The surface this binder covers is a mixed one: a greasy stretch of helix flanked by two arginines, a run of polar loop beside it, and a phenylalanine and the chain's first residues at the far edge. It belongs to an STAS/SEC14 domain-containing protein from Sphingobium. The binder is a 94-residue minibinder. All structures here are modelled, and each effect on binding comes from a computed interface score, not from an experiment.

Target sequence: MRGSYTIEAEPAHDLIRMTLTGFFDIETIRAFGAARYPVIARLGCARNQHIVLCDISGCSLQSQEAVAAFQQVLGEGDIKSRKLAVVTGSSLAWIQARRILNRDELACFDTEPEAMQWLLAPSGQTAESQVRA

Starting binder: RKDDEEKMTRKELELVIKEILKIMEIYGAEVEVDDDEPKEPKNDGINEVIGNYYFKYEDKDQGLIFIIKIKIYYDKDEDVYYLELDVYTEEFKN

Here is the predicted structure of the unmutated complex.
């Protein structure tokens, strides 16, 4: 399945909802990276105060080249969400995501409702039982 | 760290192995073990390959064959496991 993404703003929670599916080539990864900024801007919150729900449950595992491209795209600025939840039932996908993402509050969940519960909880509360740290 | 390597505890390794078996059941993937690879950890002063998994499946919509290779290494000096994951495609449309 060819790589595809959606990015939506949910201003009520300063939330960016991302859904990624399929197997990504470099061109699509770069487009995804660029597409994030105007959507984040629509939230109207201060920089780094947004939260992200990133559903990758529909993704294939990504190539070494794709992982490197995601690292480059997602690491280029200082903009980091204050919390990011990854939704996937795959330990391999979570391992790839951990190599791509770097932030203080990063966690993985099998389901969206669990991810949302964690994202909306006060800081300092962990989901260690659901996170493969 | 390395582009395609990830350090794992033994607990994380067990979850990865469980997932590999689950993926093979879902996709009907072919499992190949490299006959030249060790079956158990060996202490040779460098990383030791302890698992080698290979499976592939077709994506007819894109005309692609997906190939997934997973190698698991044991580092005796750090007493940790490493996962190397390579995913690539081949075309079958001309």
């Amino acid at each position: 399945m060819r790589g595809s993404y959606t990015i939506e703003a949910e201003p009520a929670h300063d939330l960016i909802r991302m859904t990624l599916t399929g197997f990504f080539d470099i061109e699509t990864i770069r487009a995804f990276g660029a597409a994030r900024y105007p959507v984040i801007a629509r939230l109207g919150c201060a920089r780094n105060q947004h939260i992200v729900l990133c559903d990758i449950s529909g993704c294939s595992l990504q190539s070494q080249e794709a992982v490197a491209a995601f690292q480059q795209v997602l690491g280029e600025g200082d903009i980091k969400s204050r919390k990011l939840a990854v939704v996937t039932g795959s330990s391999l996908a979570w391992i790839q995501a951990r190599r791509i993402l770097n932030r203080d509050e990063l966690a993985c969940f099998d389901t969206e409702p669990e991810a949302m519960q964690w994202l909306l909880a006060p800081s300092g509360q962990t989901a260690e039982s659901q996170v493969r740290a | 760290r390395k582009d395609d390597e990830e350090k794992m505890t033994r607990k994380e390794l067990e979850l990865v192995i469980k997932e590999i078996l689950k993926i093979m059941e879902i996709y009907g993937a072919e499992v190949e073990v490299d006959d030249d690879e060790p079956k158990e950890p060996k202490n040779d002063g460098i990383n030791e390959v302890i698992g080698n998994y290979y499976f592939k499946y077709e994506d007819k919509d894109q005309g692609l064959i997906f190939i997934i290779k997973i190698k698991i290494y044991y580092d005796k000096d750090e007493d940790v496991y490493y996962l190397e994951l390579d995913v690539y495609t081949e075309e079958f449309k001309n």

On the target, the helix presents Leu92 and Ile95 as its greasy face, with Arg98 and Arg99 further along and Ser90 and Ser91 at its beginning. Leu61, Gln62, Ser63 and Gln64 form the polar run, and Phe23 and Met1 lie at the edge. In the starting model, the binder's helix 1 places Glu19 over Ser90, Ser91 and Leu92 and Glu12 against Arg98. Strand 1 brings Glu6 to Ile95 and both arginines. Strand 4 runs Leu83, Leu85, Asp86, Val87 and Thr89 across the middle, strand 3 adds Phe66, Ile68 and Ile70, and a loop holds Gln62 near Met1. This is the first running best.

After Asp4→Glu/Asp59→Thr/Gln62→Phe, the predicted affinity for the target is about the same, and the running best stays. Gln62 packs on the target's Met1 and its side chain hydrogen-bonds to the backbone there; Phe62 keeps no lasting contact. Glu4 still grazes Arg99 and adds a light touch on Gln64, while Thr59 brushes Met1 as Asp59 does. Small gains by Glu6, Leu85 and Asp86 elsewhere may offset the lost loop contact.

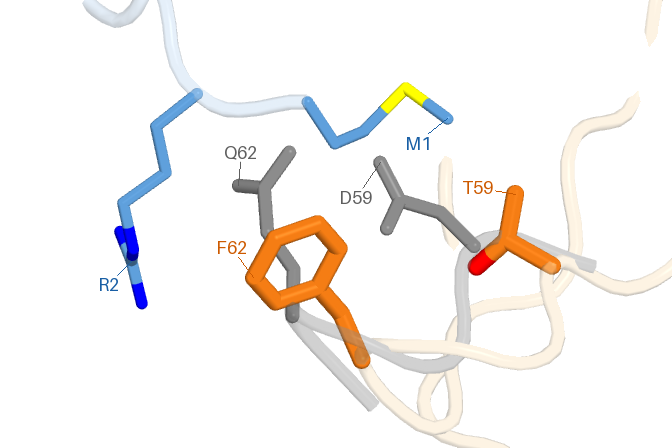
Gln62→Phe and Asp59→Thr near the target's Met1 and Arg2, with the old side chains in gray, the new ones in orange and the target's residues in blue. Dashes in these pictures mark polar contacts in a single prediction; the description keeps to bonds found in a majority of the models.

Against the target, the Val16→Thr/Leu85→Tyr variant is predicted to perform far worse than the running best, which is kept. Val16, on helix 1, packs on Leu92 of the target; Leu85, on strand 4, packs on Leu61 and Gln96. The model settles on no reliable arrangement for the new design, so its contacts can't be read. Both mutations put a polar hydroxyl where an aliphatic side chain meets the target, which may be the trouble, though the two aren't separated.

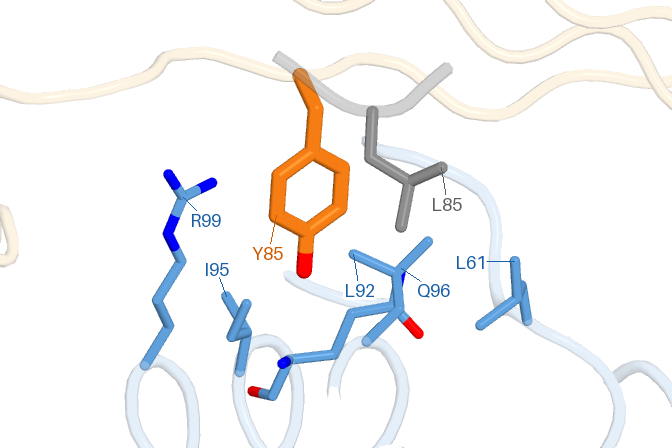
Leu85→Tyr beside the target's Leu61, Leu92, Ile95, Gln96 and Arg99.

Now, when it comes to Leu15→His/Glu19→Val, predicted binding to the target gets much worse, and the design is dropped. Leu15 only grazes Ser91 and Arg132. Glu19 does far more: it hydrogen-bonds to Ser90 and to the backbone of Ser91 and Leu92, and packs on all three. The variant's placement is too uncertain to show what replaces this. Valine's side chain can't form hydrogen bonds, a likely part of the loss, but His15 may contribute too.

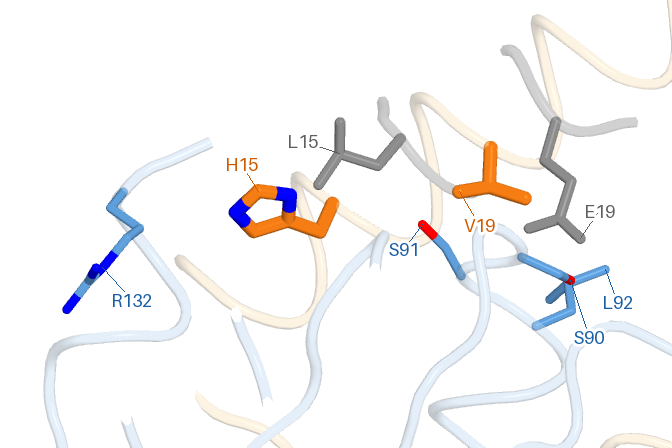
Glu19→Val and Leu15→His near the target's Ser90, Ser91, Leu92 and Arg132.

In terms of binding the target, Asp4→Leu/Glu19→Thr presumably makes the binder far inferior to the running best, which stands. Asp4, in a loop, makes slight contact with Arg99, and Glu19 has the same hydrogen bonds as before to lose. Again the modelled complex isn't firm enough to compare contacts. Threonine can hydrogen-bond but is shorter than glutamate and uncharged, so it may not replace Glu19 fully; the share owed to Leu4 is unknown.

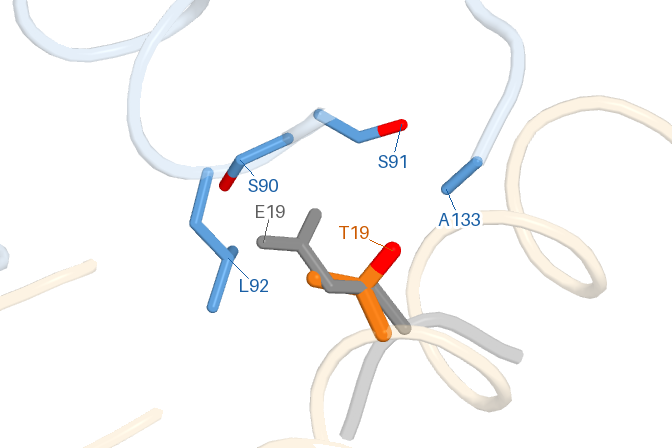
Glu19→Thr facing the target's Ser90, Ser91, Leu92 and Ala133.

Ile26→Lys/Asp86→Glu, applied to this binder, is predicted to yield a tighter binder of the target, and this design becomes the running best. Residue 26, on helix 1, has no lasting contact before or after. Asp86 packs on Gln64 and hydrogen-bonds to it; Glu86 keeps the packing without that bond. Elsewhere Asp4 now packs on Arg99, and Leu85 trades Gln96 for Leu92 and Ile95. The greasier surroundings of Leu85 may help, but neither mutation can be credited alone.

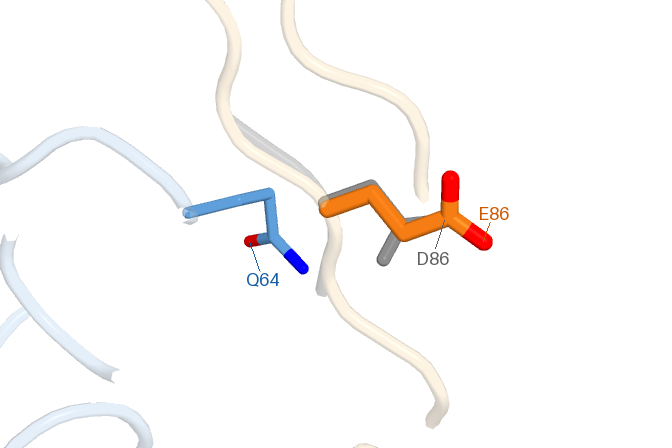
Asp86→Glu at the target's Gln64, with the old binder laid onto the new pose.

After Glu19→Phe/Ile23→Ala/Leu83→Ala, the predicted affinity for the target is far lower, so the running best doesn't change. Glu19 still hydrogen-bonds at Ser90, Ser91 and Leu92, Ile23 grazes Leu92 from the same helix, and Leu83 packs on Ile95 from strand 4. No trustworthy pose emerges for the variant. The changes remove a hydrogen-bonding acid and trim two aliphatic side chains; together these plausibly weaken the middle of the interface, though the damage can't be divided among them.

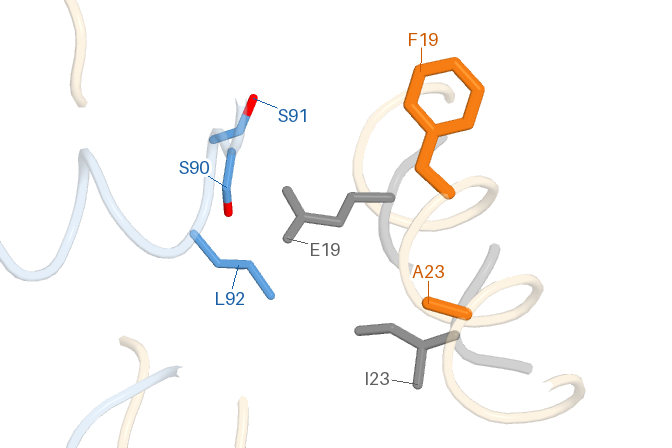
Glu19→Phe and Ile23→Ala near the target's Ser90, Ser91 and Leu92.

Against the target, the Met8→Ile/Val87→Asn variant is predicted to perform worse than the running best, and isn't carried forward. Ile8, on strand 1, packs on Ile95 just as Met8 does. Val87, on strand 4, packs on Leu61, Gln62 and Ser63, and its backbone hydrogen-bonds with Gln64. Asn87 gains a side-chain hydrogen bond to the backbone of Leu61 but loses Ser63 and the backbone bonds to Gln64. Losing that backbone pairing is a likely cost, alongside Leu85's lost packing on Leu92 and Ile95.

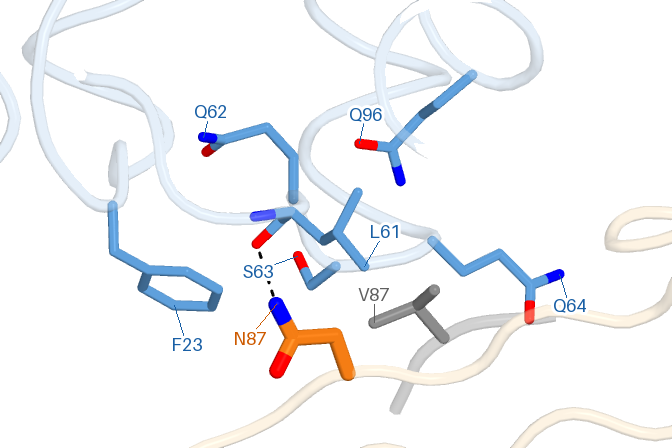
Val87→Asn among the target's Phe23, Leu61, Gln62, Ser63, Gln64 and Gln96.

Now, when it comes to Glu6→Tyr/Leu85→Trp/Thr89→Trp, predicted binding to the target gets much worse, and the running best is retained. Glu6 packs on Ile95 and forms a salt bridge with Arg98. Leu85 packs on Leu92 and Ile95, with its backbone hydrogen-bonded to Arg99, and Thr89 packs on Phe23. The model offers no dependable view of the new contacts. Three large aromatic side chains arrive at once, and their bulk may not fit, but which one matters most is open.

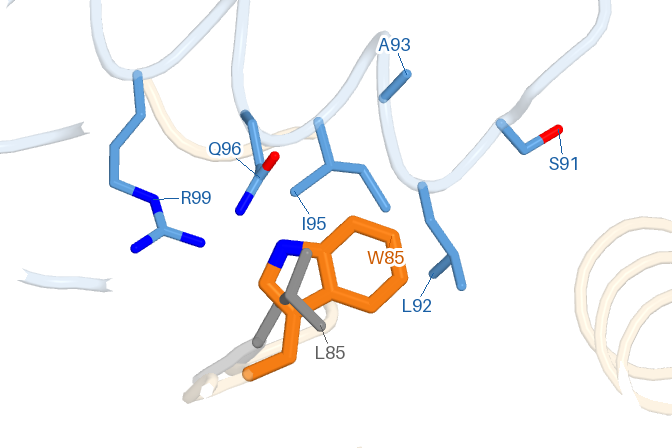
Leu85→Trp near the target's Ser91, Leu92, Ala93, Ile95, Gln96 and Arg99, with the variant laid onto the earlier design's pose.

In terms of binding the target, Leu15→Met/Ile23→Val/Leu83→Arg presumably makes the binder far inferior to the running best, which remains in place. Leu15 and Ile23 only graze Ser91 and Leu92, and their replacements are also hydrophobic. Leu83 packs squarely on Ile95. The variant's pose is unreliable, so what Arg83 does there is unseen. Placing a positive charge against the greasy Ile95 is the likeliest fault, an inference that the companion mutations leave untested.

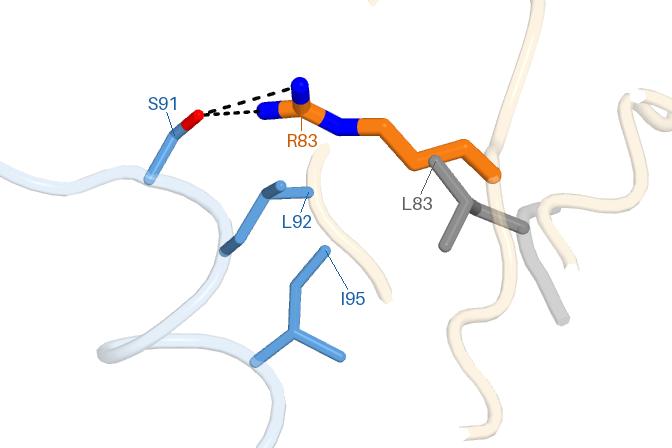
Leu83→Arg by the target's Ser91, Leu92 and Ile95.

Gln62→Leu/Phe66→Tyr/Glu86→Asp, applied to this binder, is predicted to yield a binder of the target roughly equivalent to the running best, which isn't replaced. Gln62 now only grazes Met1, Phe23 and Ser60, whereas Leu62 packs on Met1. Tyr66, on strand 3, still packs on Phe23, and Asp86 still packs on Gln64 while its side chain hydrogen-bonds to the backbone there. Glu6 gains packing on Arg98 and Val87 loses Ser63. The replacements largely preserve the local contacts, which fits the small effect.

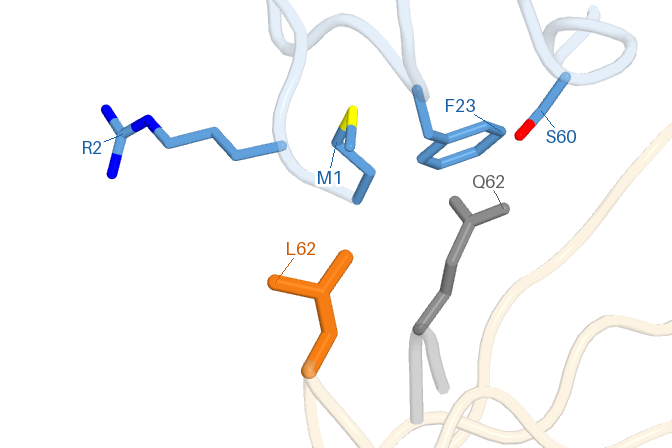
Gln62→Leu near the target's Met1, Arg2, Phe23 and Ser60.

After Asp4→Ser/Phe66→Met, the predicted affinity for the target is about the same, and the running best holds. Asp4 packs on Arg99; Ser4 instead reaches it through a backbone hydrogen bond. Met66 packs on Phe23, as Phe66 does, while Leu85 swaps Ile95 for Gln96. Methionine is also large and hydrophobic, which may be enough for the greasy edge at Phe23.

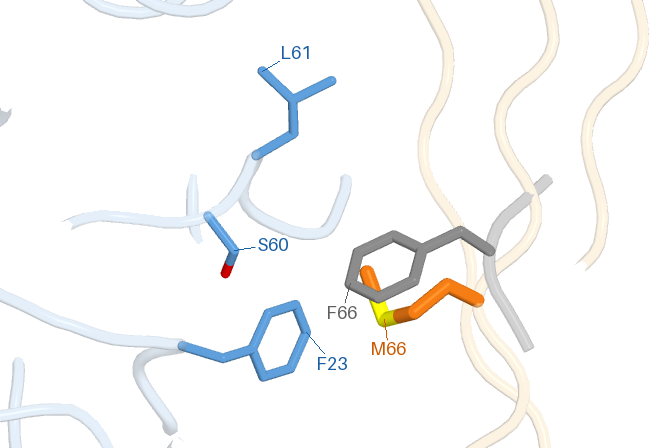
Phe66→Met near the target's Phe23, Ser60 and Leu61.

Against the target, the Glu6→Val/Leu13→Tyr/Gln62→Leu variant is predicted to perform better than the running best, and takes its place. Glu6 packs on Ile95 and pairs with Arg98; Val6 gives up the salt bridge but packs on Ile95, Arg98 and Arg99. Residue 13, on helix 1, has no lasting contact either way. Leu62 packs on Met1 and Phe23, where Gln62 only grazes. More hydrophobic contact at both ends may explain the gain, though the mutations come as a set.

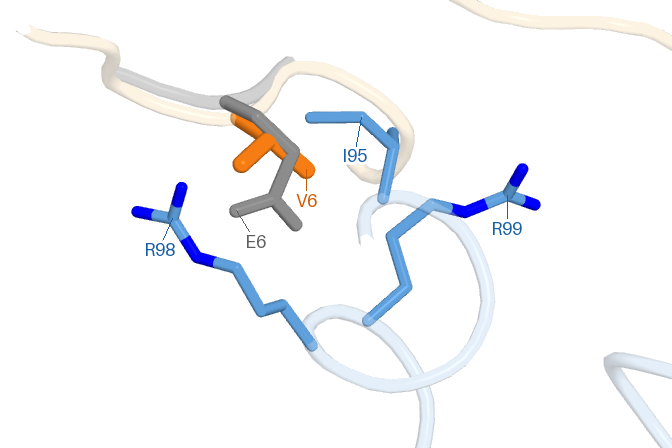
Glu6→Val against the target's Ile95, Arg98 and Arg99.

Now, when it comes to Leu15→Ile/Ile23→Phe/Tyr88→Lys, predicted binding to the target gets much worse, so the design is set aside. Ile15 still makes only light contact, now with Ser91 and Arg132. Phe23 loses the binder's light touch on Leu92. Tyr88, on strand 4, packs on Gln64, but Lys88 merely brushes it. Met8 also loses Ile95, and Val87 a backbone hydrogen bond to Gln64. Lysine lacks tyrosine's aromatic ring, a plausible reason for the thinner packing, but no single mutation can be blamed.

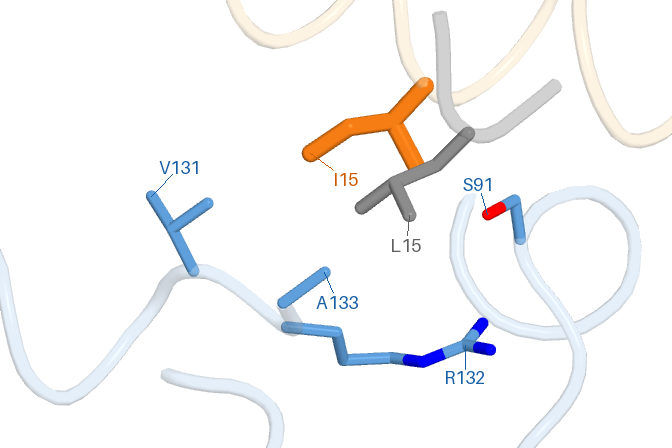
Leu15→Ile near the target's Ser91, Val131, Arg132 and Ala133.

In terms of binding the target, Met8→Phe/Glu12→Asn presumably makes the binder inferior to the running best, which is left as it is. Phe8 still packs on Ile95. Glu12, on helix 1, forms a salt bridge with Arg98; Asn12 has no lasting contact, and the backbone hydrogen bond from Lys7 to Arg98 disappears as well. Asparagine carries no charge to pair with the arginine, which likely accounts for part of the drop.

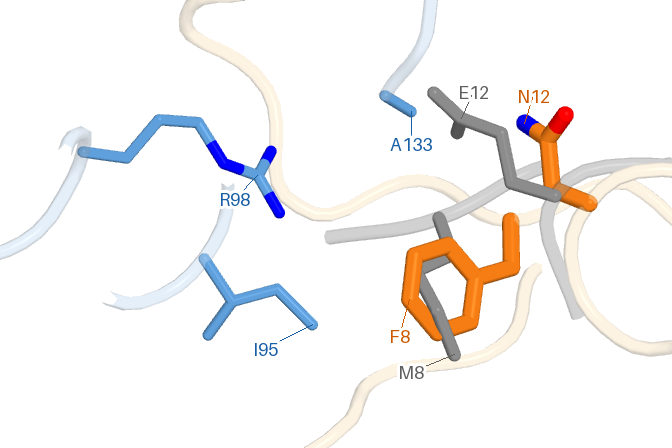
Met8→Phe and Glu12→Asn near the target's Ile95, Arg98 and Ala133, with the old binder laid onto the new pose.

Val6→Asp/Leu62→Tyr/Leu83→Val, applied to this binder, is predicted to yield a binder of the target about equivalent to the running best, which stays. Asp6 loses Ile95 and only grazes the two arginines. Tyr62 packs on Met1 and Phe23, as Leu62 does, and adds Gly22 and Ser60. Val83 keeps its packing on Ile95. The larger Tyr62 may compensate for the weaker contact at residue 6.

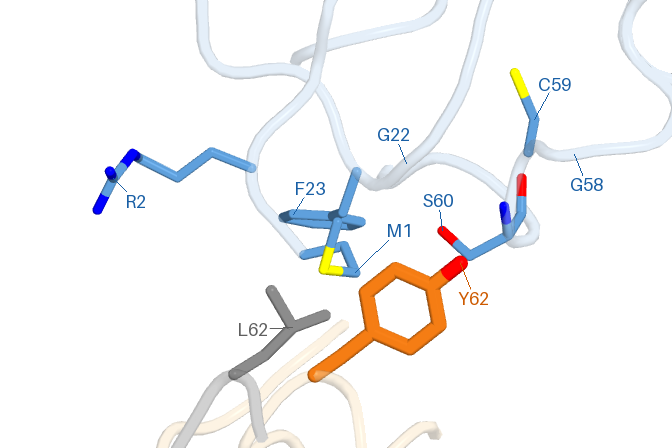
Leu62→Tyr among the target's Met1, Arg2, Gly22, Phe23, Gly58, Cys59 and Ser60.

After Thr9→Asn/Leu83→Ile, the predicted affinity for the target is higher, and this design is the new running best. Thr9, in a loop, has no lasting contact, while Asn9 grazes Val131. Ile83 packs on Ile95, as Leu83 does. Isoleucine keeps the greasy character this spot seems to need, but the contacts barely change and don't really explain the improvement.

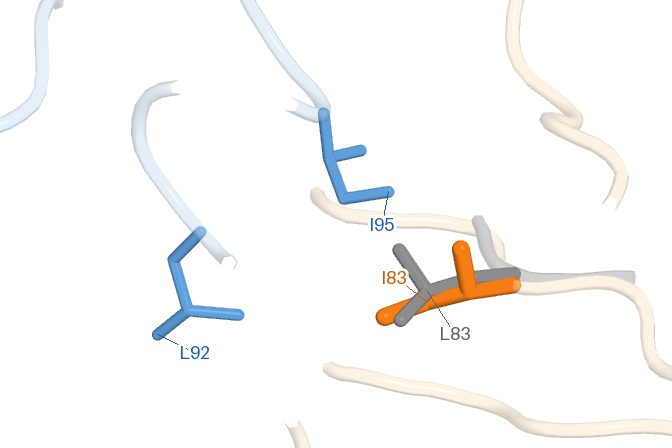
Leu83→Ile against the target's Leu92 and Ile95.

Against the target, the Leu15→Tyr/Leu62→Asn variant is predicted to perform about on par with the running best, which isn't displaced. Tyr15 grazes Ser91, just as Leu15 does. Leu62 packs on Met1 and Phe23; Asn62 gives up that packing for a side-chain hydrogen bond to the backbone of Met1. One polar contact may roughly replace the greasy ones at this edge.

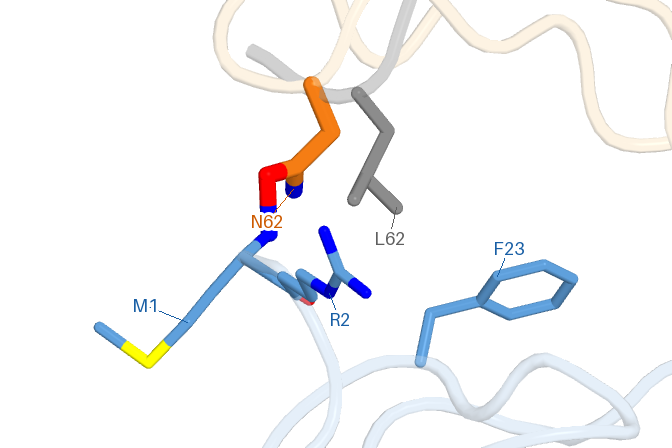
Leu62→Asn near the target's Met1, Arg2 and Phe23.

Now, when it comes to Met8→Phe/Glu12→Asn/Glu86→Asp, predicted binding to the target gets worse, and the running best is unchanged. Phe8 keeps Ile95, and Asp86 packs on Gln64 and hydrogen-bonds to it. Asn12, however, loses the salt bridge with Arg98 and only grazes Ala133. Asp4's salt bridge with Arg99 and Val6's packing there vanish too. Weaker charge pairing with the arginines is again the likely cost, though Phe8 accompanies Asn12 here as before.

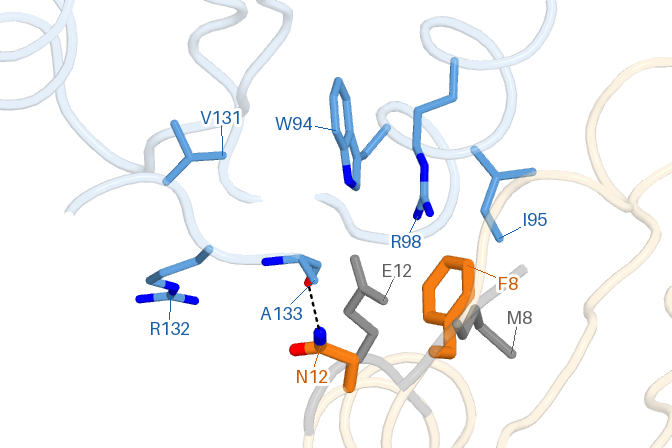
Glu12→Asn and Met8→Phe near the target's Trp94, Ile95, Arg98, Val131, Arg132 and Ala133.

In terms of binding the target, Val6→Trp/Lys11→Leu/Leu62→Gln presumably makes the binder inferior to the running best, which survives. Trp6 packs on Ile95 but loses both arginines, and Met8 beside it loses Ile95. Lys11 only grazes Ala133, and Leu11 has no lasting contact. Gln62 still packs on Met1 and Phe23 and hydrogen-bonds to Met1's backbone. Tryptophan's bulk may disturb strand 1, but the set isn't separated.

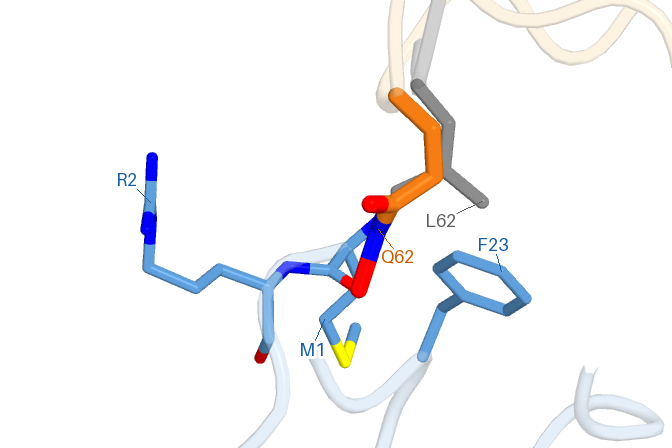
Leu62→Gln near the target's Met1, Arg2 and Phe23.

The overall best is therefore the design with Thr9→Asn/Leu83→Ile added to the two earlier improvements. It is predicted to bind far better than the starting binder, and its modelled interface is confident.

Final binder: RKDDEVKMNRKEYELVIKEILKIMEKYGAEVEVDDDEPKEPKNDGINEVIGNYYFKYEDKDLGLIFIIKIKIYYDKDEDVYYIELEVYTEEFKN

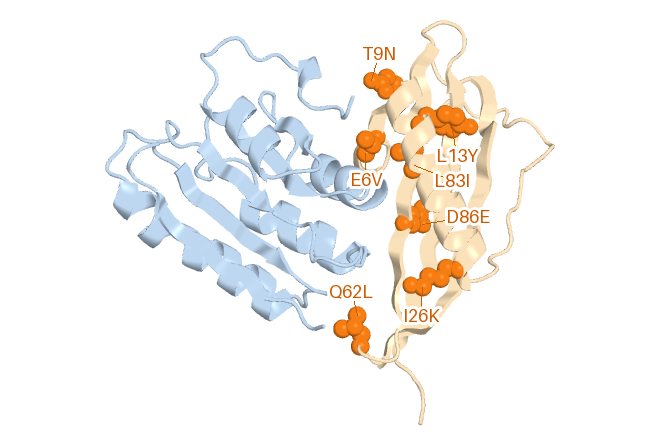
The whole final complex, with the target in pale blue, the binder in pale orange and the side chains that differ from the start as orange spheres.

What this target wants, as far as the predictions favor anything, is a greasy center held between well-placed acids. Glu19 belongs at Ser90, Ser91 and Leu92: valine, threonine and phenylalanine all coincide with large predicted losses, though always with companions. Glu12 suits Arg98, and asparagine there fares worse twice, both times beside Phe8. Asp4 can pair with Arg99, yet glutamate and serine are tolerated in their sets.

Against Leu92 and Ile95, residue 83 favors a branched aliphatic side chain; alanine and arginine appear only in designs that fall far behind. Leu85 is best left alone, since tyrosine and tryptophan both accompany large losses. Ile23 also looks sensitive, but no variant isolates it. Val6 sits in the best design; aspartate is tolerated in one set, while the large aromatics appear in losing ones.

Along the polar run, Val87 and its backbone bonds to Gln64 are worth keeping, as is Tyr88, while residue 86 accepts either acid. At the Phe23 edge, residue 66 works as phenylalanine, tyrosine or methionine. Residue 62 is forgiving: leucine is in the best design, but aromatic and polar side chains can also hold level. The things to avoid are lost acids opposite the serines and arginines, charge or lost bulk against Ile95, and oversized aromatics in the central strands.